# Side-chain replacements in a minibinder against a Halobacillus DUF309 protein

The target, a DUF309 domain-containing protein from Halobacillus: MYPKSYIEFLAHFHGTRDYFECHEVLEEYWKEVEPGCRNSVWVLFIQFAVTLYHYRRGNLKGALILINKTIEKLPSNYDRIYTLGINAQELHKLSTSVKNNIERKAPYKSVMLPINEPELQQYVKRICIEWNVPYGQPSDLSDEKLIHRHIKWNRT

The starting design, a 65-residue minibinder: MDAERVMREVRAMLDGNAFRSIGEIEEIMDVLRFLLRRSDDPEEREELRDLIAELFEELLDFADR

Backbone model:
């Protein structure tokens, strides 16, 4: 069984494309379950999402720093990543590809985490349906409104 | 609360590495989240998100000490 916060992170990552919310959901969980552990798999997923947050908005320097930190954490987290239903070897390849694209200053494009457990994918798709967002949609590159649609629009 | 003043002060603290505890970093992050929930200005929202993300990295560094 997967933590609720982890499933919500995946739904934001693949559905809303709200990478900052990915950070918020997992930081809260990380503080609950392994506070202070910088080599945590949760920190790894946070830094991967925040890599894409920076990359999408053109902050290539910030993106490069965080994808390097993500890659640094991969070897010691392989077993945990597999337990969480992600193909750790494919995540490693994806992370290297993202790093290379940042270094070449290629345009940002959306990626999919390599989920390899059908049950996990079904939970994530169910949450995306509940939130009324398509699973696997590309980011809308003009979009402050994406963030507001779910959480922030009705404040102030 | 003056969001521009708070953001300026937090940026200065980041530049000076002037944090005293994990609790202080967490309290500052909570203040920034409060400001973010109330902000309608896309540029302000972007800076608030940047500061929160940078403070998380500081929190990780502090936690290792």
């Amino acid at each position: 069984m997967y933590p609720k916060s982890y499933i919500e992170f995946l739904a934001h990552f693949h559905g809303t494309r709200d990478y900052f919310e990915c950070h918020e959901v997992l930081e809260e969980y990380w503080k609950e379950v392994e506070p202070g552990c910088r080599n945590s798999v949760w920190v790894l997923f946070i830094q991967f999402a925040v890599t894409l947050y920076h990359y999408r908005r053109g902050n290539l320097k910030g993106a490069l720093i965080l994808i390097n930190k993500t890659i640094e954490k991969l070897p010691s987290n392989y077993d945990r990543i597999y337990t969480l239903g992600i193909n750790a070897q494919e995540l490693h390849k994806l992370s290297t590809s993202v790093k290379n694209n940042i270094e070449r200053k290629a345009p940002y494009k959306s990626v999919m985490l390599p989920i390899n457990e059908p049950e996990l994918q079904q939970y994530v798709k169910r949450i995306c349906i509940e939130w009324n967002v398509p699973y696997g949609q590309p980011s809308d590159l003009s979009d402050e409104k994406l963030i507001h649609r779910h959480i922030k629009w009705n404040r102030t | 609360m003056d969001a521009e003043r708070v953001m300026r002060e937090v940026r200065a603290m980041l530049d000076g590495n002037a944090f005293r505890s994990i609790g202080e970093i967490e309290e500052i992050m909570d203040v920034l989240r409060f400001l973010l929930r109330r902000s309608d200005d896309p540029e302000e929202r972007e800076e608030l998100r940047d500061l929160i993300a940078e403070l998380f990295e500081e929190l990780l560094d502090f936690a290792d000490r």

The site combined an aromatic and aliphatic surface, including target Phe20, Trp30, Val43, Ile46 and Tyr53, with charged residues such as Glu24, Glu27, Arg38, Arg57 and Lys69. The binder met it mainly through helix 3, with support from helix 2. All structures and binding effects here were computed and would need checking by experiment.

Each round made one replacement in the binder and was judged against the baseline, meaning the best design up to that point.

## The surfaces around target Trp30 and Tyr53

Round 1 put phenylalanine in place of binder Arg38, and one would expect this variant to bind far more weakly than the baseline. The arginine, on helix 2, had no lasting contact with the target. The phenylalanine lay against target Trp30 and Val43, but with the binder docked differently. Binder Leu60 had covered those residues in the starting design, so the new ring may have competed with helix 3 for the same surface.

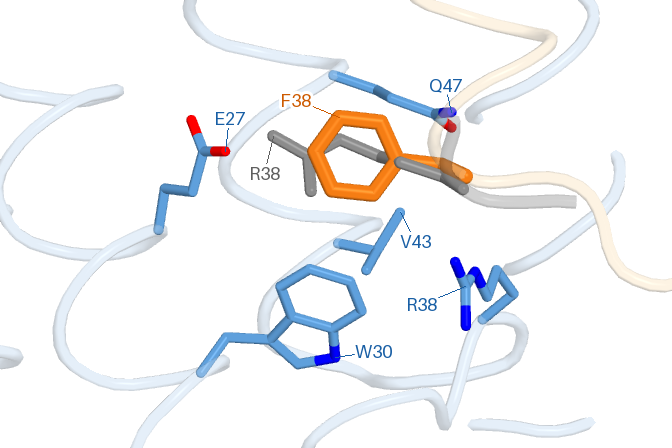
Phenylalanine (orange) in place of binder Arg38 (gray), with the old binder laid onto the new pose and target Trp30, Arg38 and Val43 in blue. Here and below, any dashes link polar atoms that lie close in one sampled model; a bond that most other predictions lack is treated as absent in the text.

In round 2, glutamate in place of Asp50 was predicted to be binding-neutral. From helix 3, the aspartate had formed a hydrogen bond with target Tyr53 and a salt bridge with target Arg57. The longer glutamate kept only the salt bridge, which suggested that the hydrogen bond contributed little. The baseline stayed as it was.

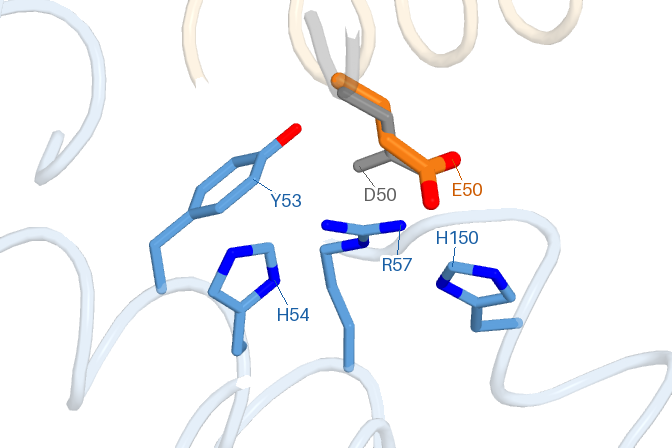
Glutamate in place of binder Asp50, with target Tyr53, His54 and Arg57.

Round 3 evaluated leucine in place of Phe56, which hurt predicted binding severely. This helix 3 ring had nestled among target His23, Glu27, Trp30 and Ile46. With leucine, the binder could not be placed reliably, so there were no new contacts to interpret. Leucine is hydrophobic too, but it probably lacked the size and flat face needed to span those residues.

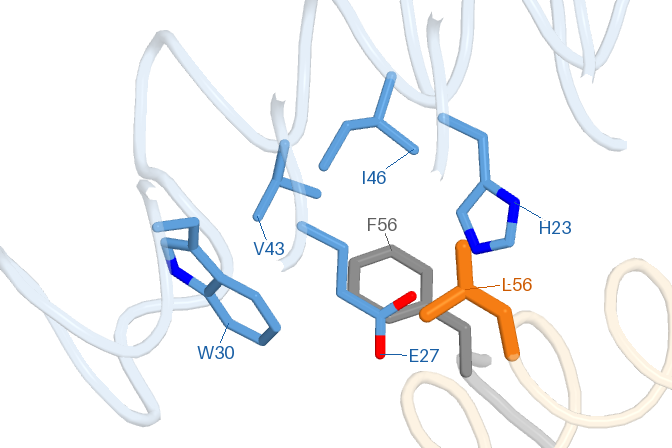
Leucine in place of binder Phe56, with target His23, Glu27, Trp30 and Ile46.

With isoleucine in place of Asp50, the round 4 variant was expected to bind more tightly, and it became the baseline. The aspartate's polar links gave way to packing against the same target residues, Tyr53 and Arg57. Binder Glu46 also left Arg57, losing its salt bridge, and formed a hydrogen bond with Tyr53. A tyrosine ring and an arginine stem both offer nonpolar surface, which isoleucine could plausibly cover without the cost of stripping water from a carboxylate.

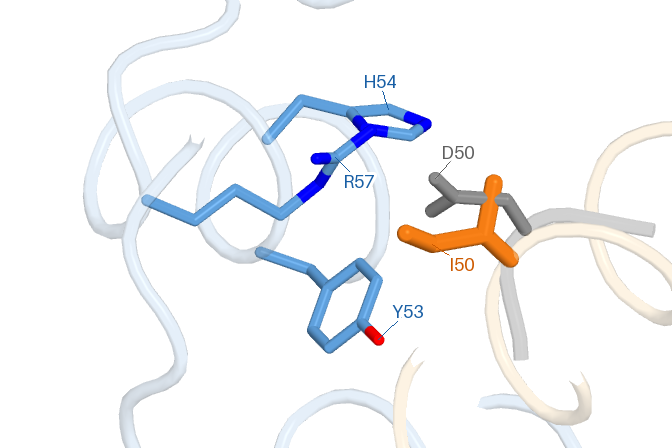
Isoleucine in place of binder Asp50, with target Tyr53, His54 and Arg57.

## Helix 3 along target His148, Tyr53 and Phe20

In round 5, glycine in place of Pro42 was modelled as neutral for binding and was not kept. The proline, at the start of helix 3, had no persistent target contact, and the glycine only grazed target His148. Neither seemed to add much to the interface.

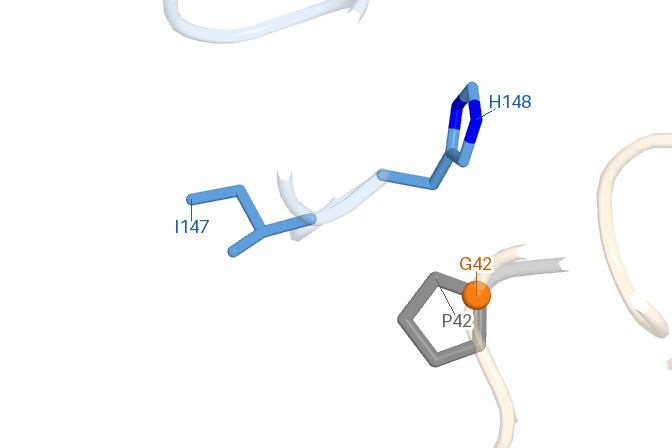
Glycine in place of binder Pro42, with target Ile147 and His148.

Round 6 tested methionine in place of Ile50, which weakened computed binding. Methionine still rested against target Arg57 but lost the contact with Tyr53, while binder Glu46 regained its packing and salt bridge with Arg57. Hydrophobicity alone was apparently not enough at position 50. The compact, branched isoleucine may have fitted better than a long, flexible chain, and it stayed.

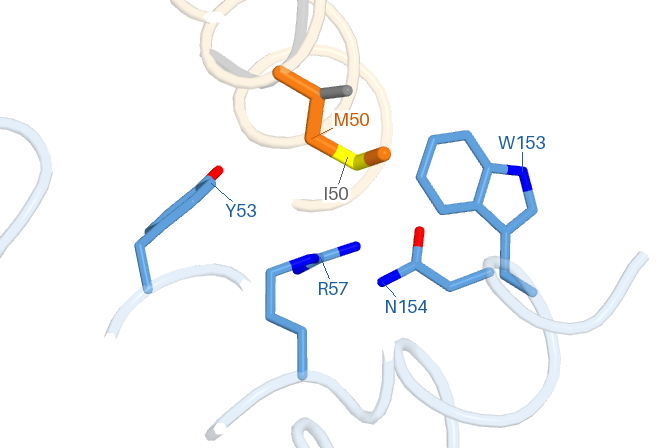
Methionine in place of binder Ile50, with target Tyr53, Arg57 and Trp153.

Round 7 put glutamine in place of Arg49, and one would expect binding about as tight as the baseline's. Both side chains leaned on target Phe20, so that contact did not seem to need a positive charge. Glutamine gained a hydrogen bond to target Tyr53 while binder Glu46 lost its own, possibly an even trade. Arginine was retained.

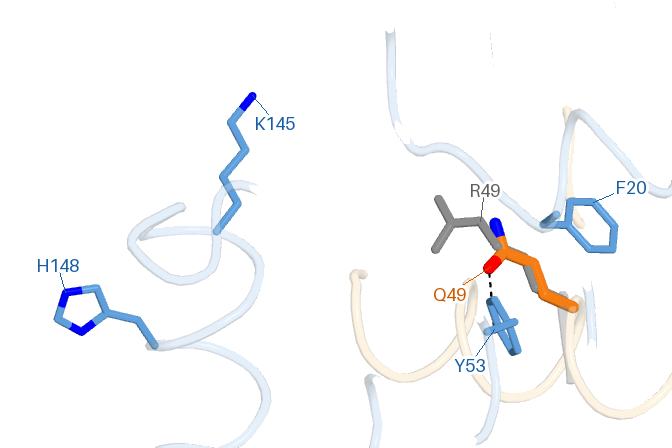
Glutamine in place of binder Arg49, with target Phe20 and Tyr53.

In round 8, phenylalanine in place of Glu46 was predicted to hinder binding and was dropped. The ring kept the glutamate's contact with target His148 but could not form its hydrogen bond to Tyr53. That bond had vanished harmlessly in round 7, so its loss was an incomplete explanation. A bulky, nonpolar ring may simply have suited this partly polar spot poorly.

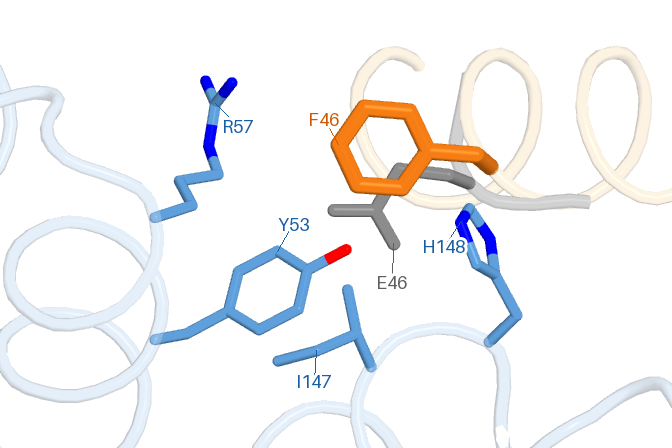
Phenylalanine in place of binder Glu46, with target Tyr53, Arg57 and His148.

Round 9 evaluated methionine in place of Ala53, which helped predicted binding and joined Ile50 in the baseline. The alanine, midway along helix 3, had only brushed target His23 and Val50. Methionine packed against both and also reached target Phe20 and Tyr53. Binder Glu46 gained packing against that tyrosine, and binder Arg49 gained a hydrogen bond to it. The likely explanation was that alanine had left a largely hydrophobic hollow unfilled, and a longer, adaptable side chain could occupy it.

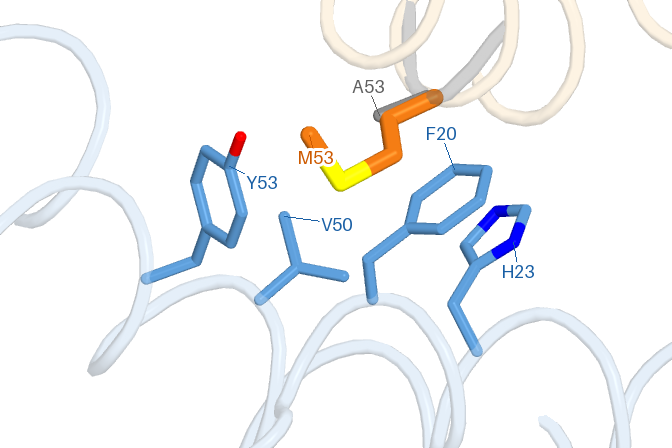
Methionine in place of binder Ala53, with target Phe20, His23, Val50 and Tyr53.

## The target's C-terminal loop

With glutamate in place of Arg11, the round 10 variant was expected to bind about as tightly as the baseline. This helix 1 arginine had lain against target Arg155, bringing two positive charges together. Glutamate removed that pairing, but settled against target Trp153 without forming a salt bridge. The repulsion may have been mild, as it often is where water screens charges. Arg11 stayed.

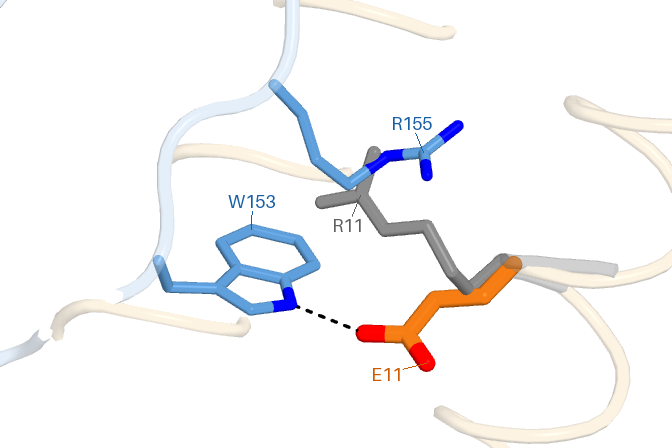
Glutamate in place of binder Arg11, with target Trp153 and Arg155.

Round 11 returned to glycine in place of Pro42, now alongside binder Met53, and it was again computed to be binding-neutral. The proline's glancing contacts with target Glu144 and His148 disappeared, the binder shifted, and its Glu46 came away from His148. These contacts appeared to be worth little, and the baseline was unchanged.

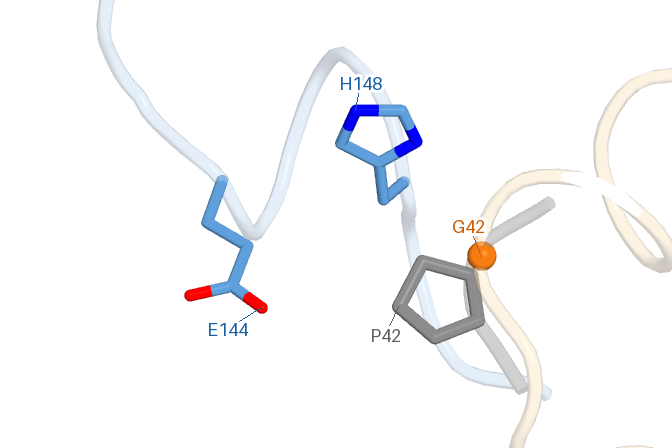
Glycine in place of binder Pro42, with target Glu144 and His148.

## Around target Glu27

Round 12 tested tryptophan in place of Phe56, which neither helped nor hurt modelled binding. Tryptophan preserved the contacts with target His23, Glu27, Trp30 and Ile46, and extended to Val43. Taken with the leucine result, this suggested that the pocket favored an aromatic ring but gave no reward for a larger one. Phenylalanine was kept.

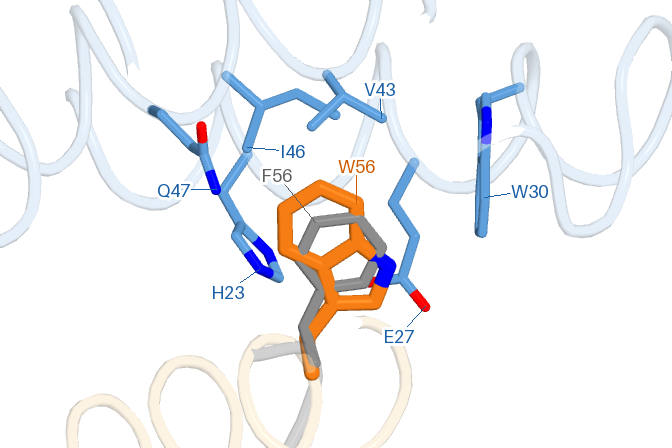
Tryptophan in place of binder Phe56, with target His23, Glu27, Trp30, Val43 and Ile46.

Round 13 put leucine in place of Met29, and one would expect much the same affinity as the baseline's. From helix 2, either side chain only skimmed target Glu27, so exchanging one nonpolar residue for another presumably changed little for the target. It was not carried forward.

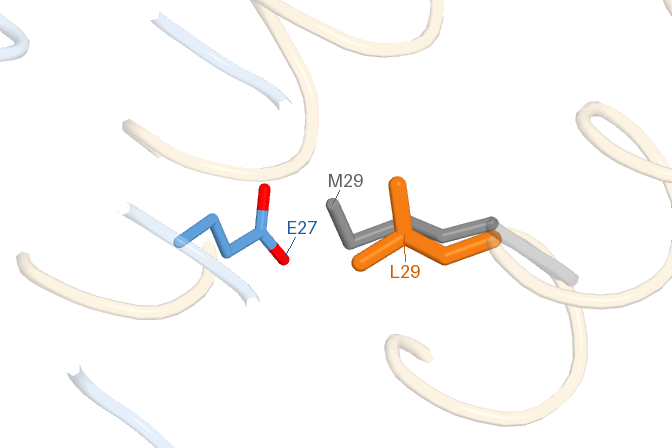
Leucine in place of binder Met29, with target Glu27.

## The rim of the interface and beyond

In round 14, glycine in place of Glu46 was predicted to be neutral and was not adopted. The glutamate's hydrogen bond to target Tyr53 and its packing against Tyr53 and His148 dwindled to faint contact. Its neighbors may have compensated: binder Ile50 reached His148, and binder Arg49 moved its hydrogen bond from Tyr53 to the backbone of target Lys145. Losing this side chain was thus tolerated where phenylalanine had not been, although the baselines differed.

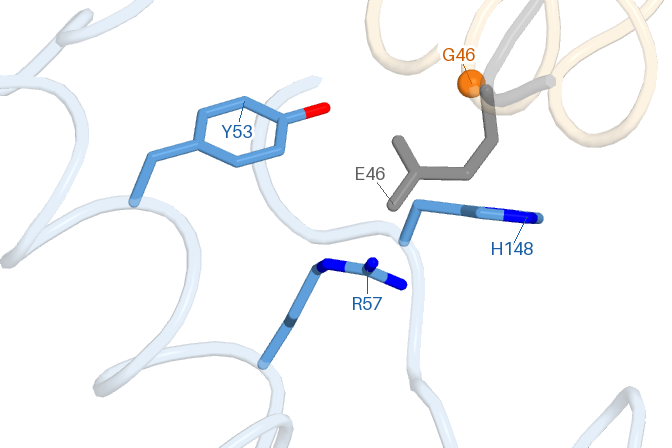
Glycine in place of binder Glu46, with target Tyr53, Arg57 and His148.

Round 15 evaluated glutamate in place of Arg8, which left computed binding about the same. Neither residue held a contact with the target from this helix 1 position, which probably explained why even a charge reversal went unnoticed. Arg8 remained.

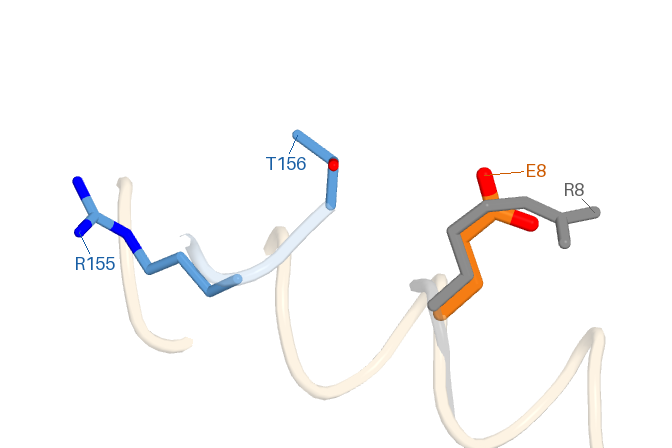
Glutamate in place of binder Arg8, with target Arg155 and Thr156.

With glutamate in place of Asp41, the round 16 variant was expected to bind about as well as the baseline. The replacement lengthened a binder loop side chain while keeping its charge, and neither version engaged the target steadily. It was not kept.

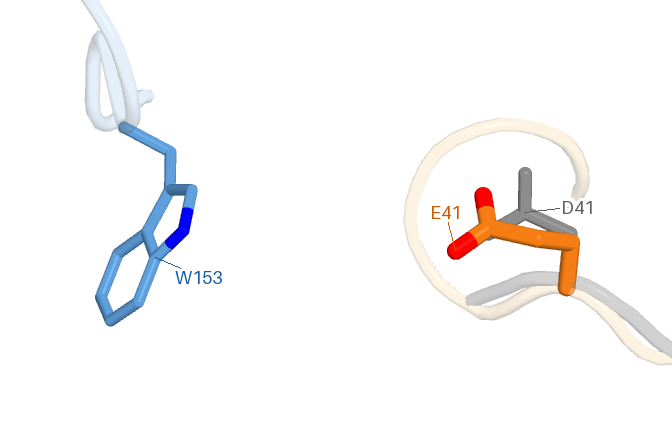
Glutamate in place of binder Asp41, with target Trp153.

## The interface as a whole

The best design carried isoleucine in place of Asp50 and methionine in place of Ala53, and was predicted to bind far better than the start.

Its sequence: MDAERVMREVRAMLDGNAFRSIGEIEEIMDVLRFLLRRSDDPEEREELRILIMELFEELLDFADR

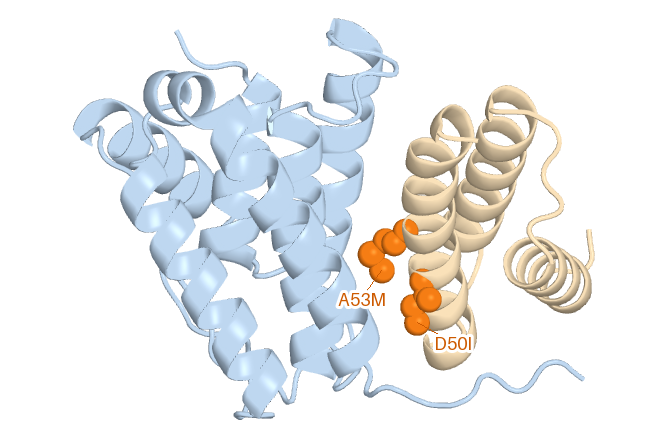
The whole final complex, with the target pale blue, the binder pale orange and the side chains that differ from the start as orange spheres.

The predictions favored a hydrophobic face along binder helix 3. That meant an aromatic ring at position 56 beside target Trp30, a long nonpolar side chain at 53 reaching target Phe20, His23, Val50 and Tyr53, and isoleucine at 50. In the final model, Ile50 packed only against target Arg57, while binder Met53 covered Tyr53.

Around these, binder Leu36 and Ile52 met target Phe20, and binder Leu59 and Leu60 met target Trp30. Salt bridges joined binder Arg33 to target Glu24 and Glu27, binder Glu57 to target Lys69, and binder Asp64 to target Arg38. None of these supporting positions was varied, so their individual worth remained untested.

The predictions argued against leucine at binder position 56, methionine or an acid at 50, and phenylalanine at 38 or 46. They were largely indifferent to the replacements tried at 8, 11, 29, 41, 42 and 49, and favored well-fitted nonpolar packing in the middle of helix 3.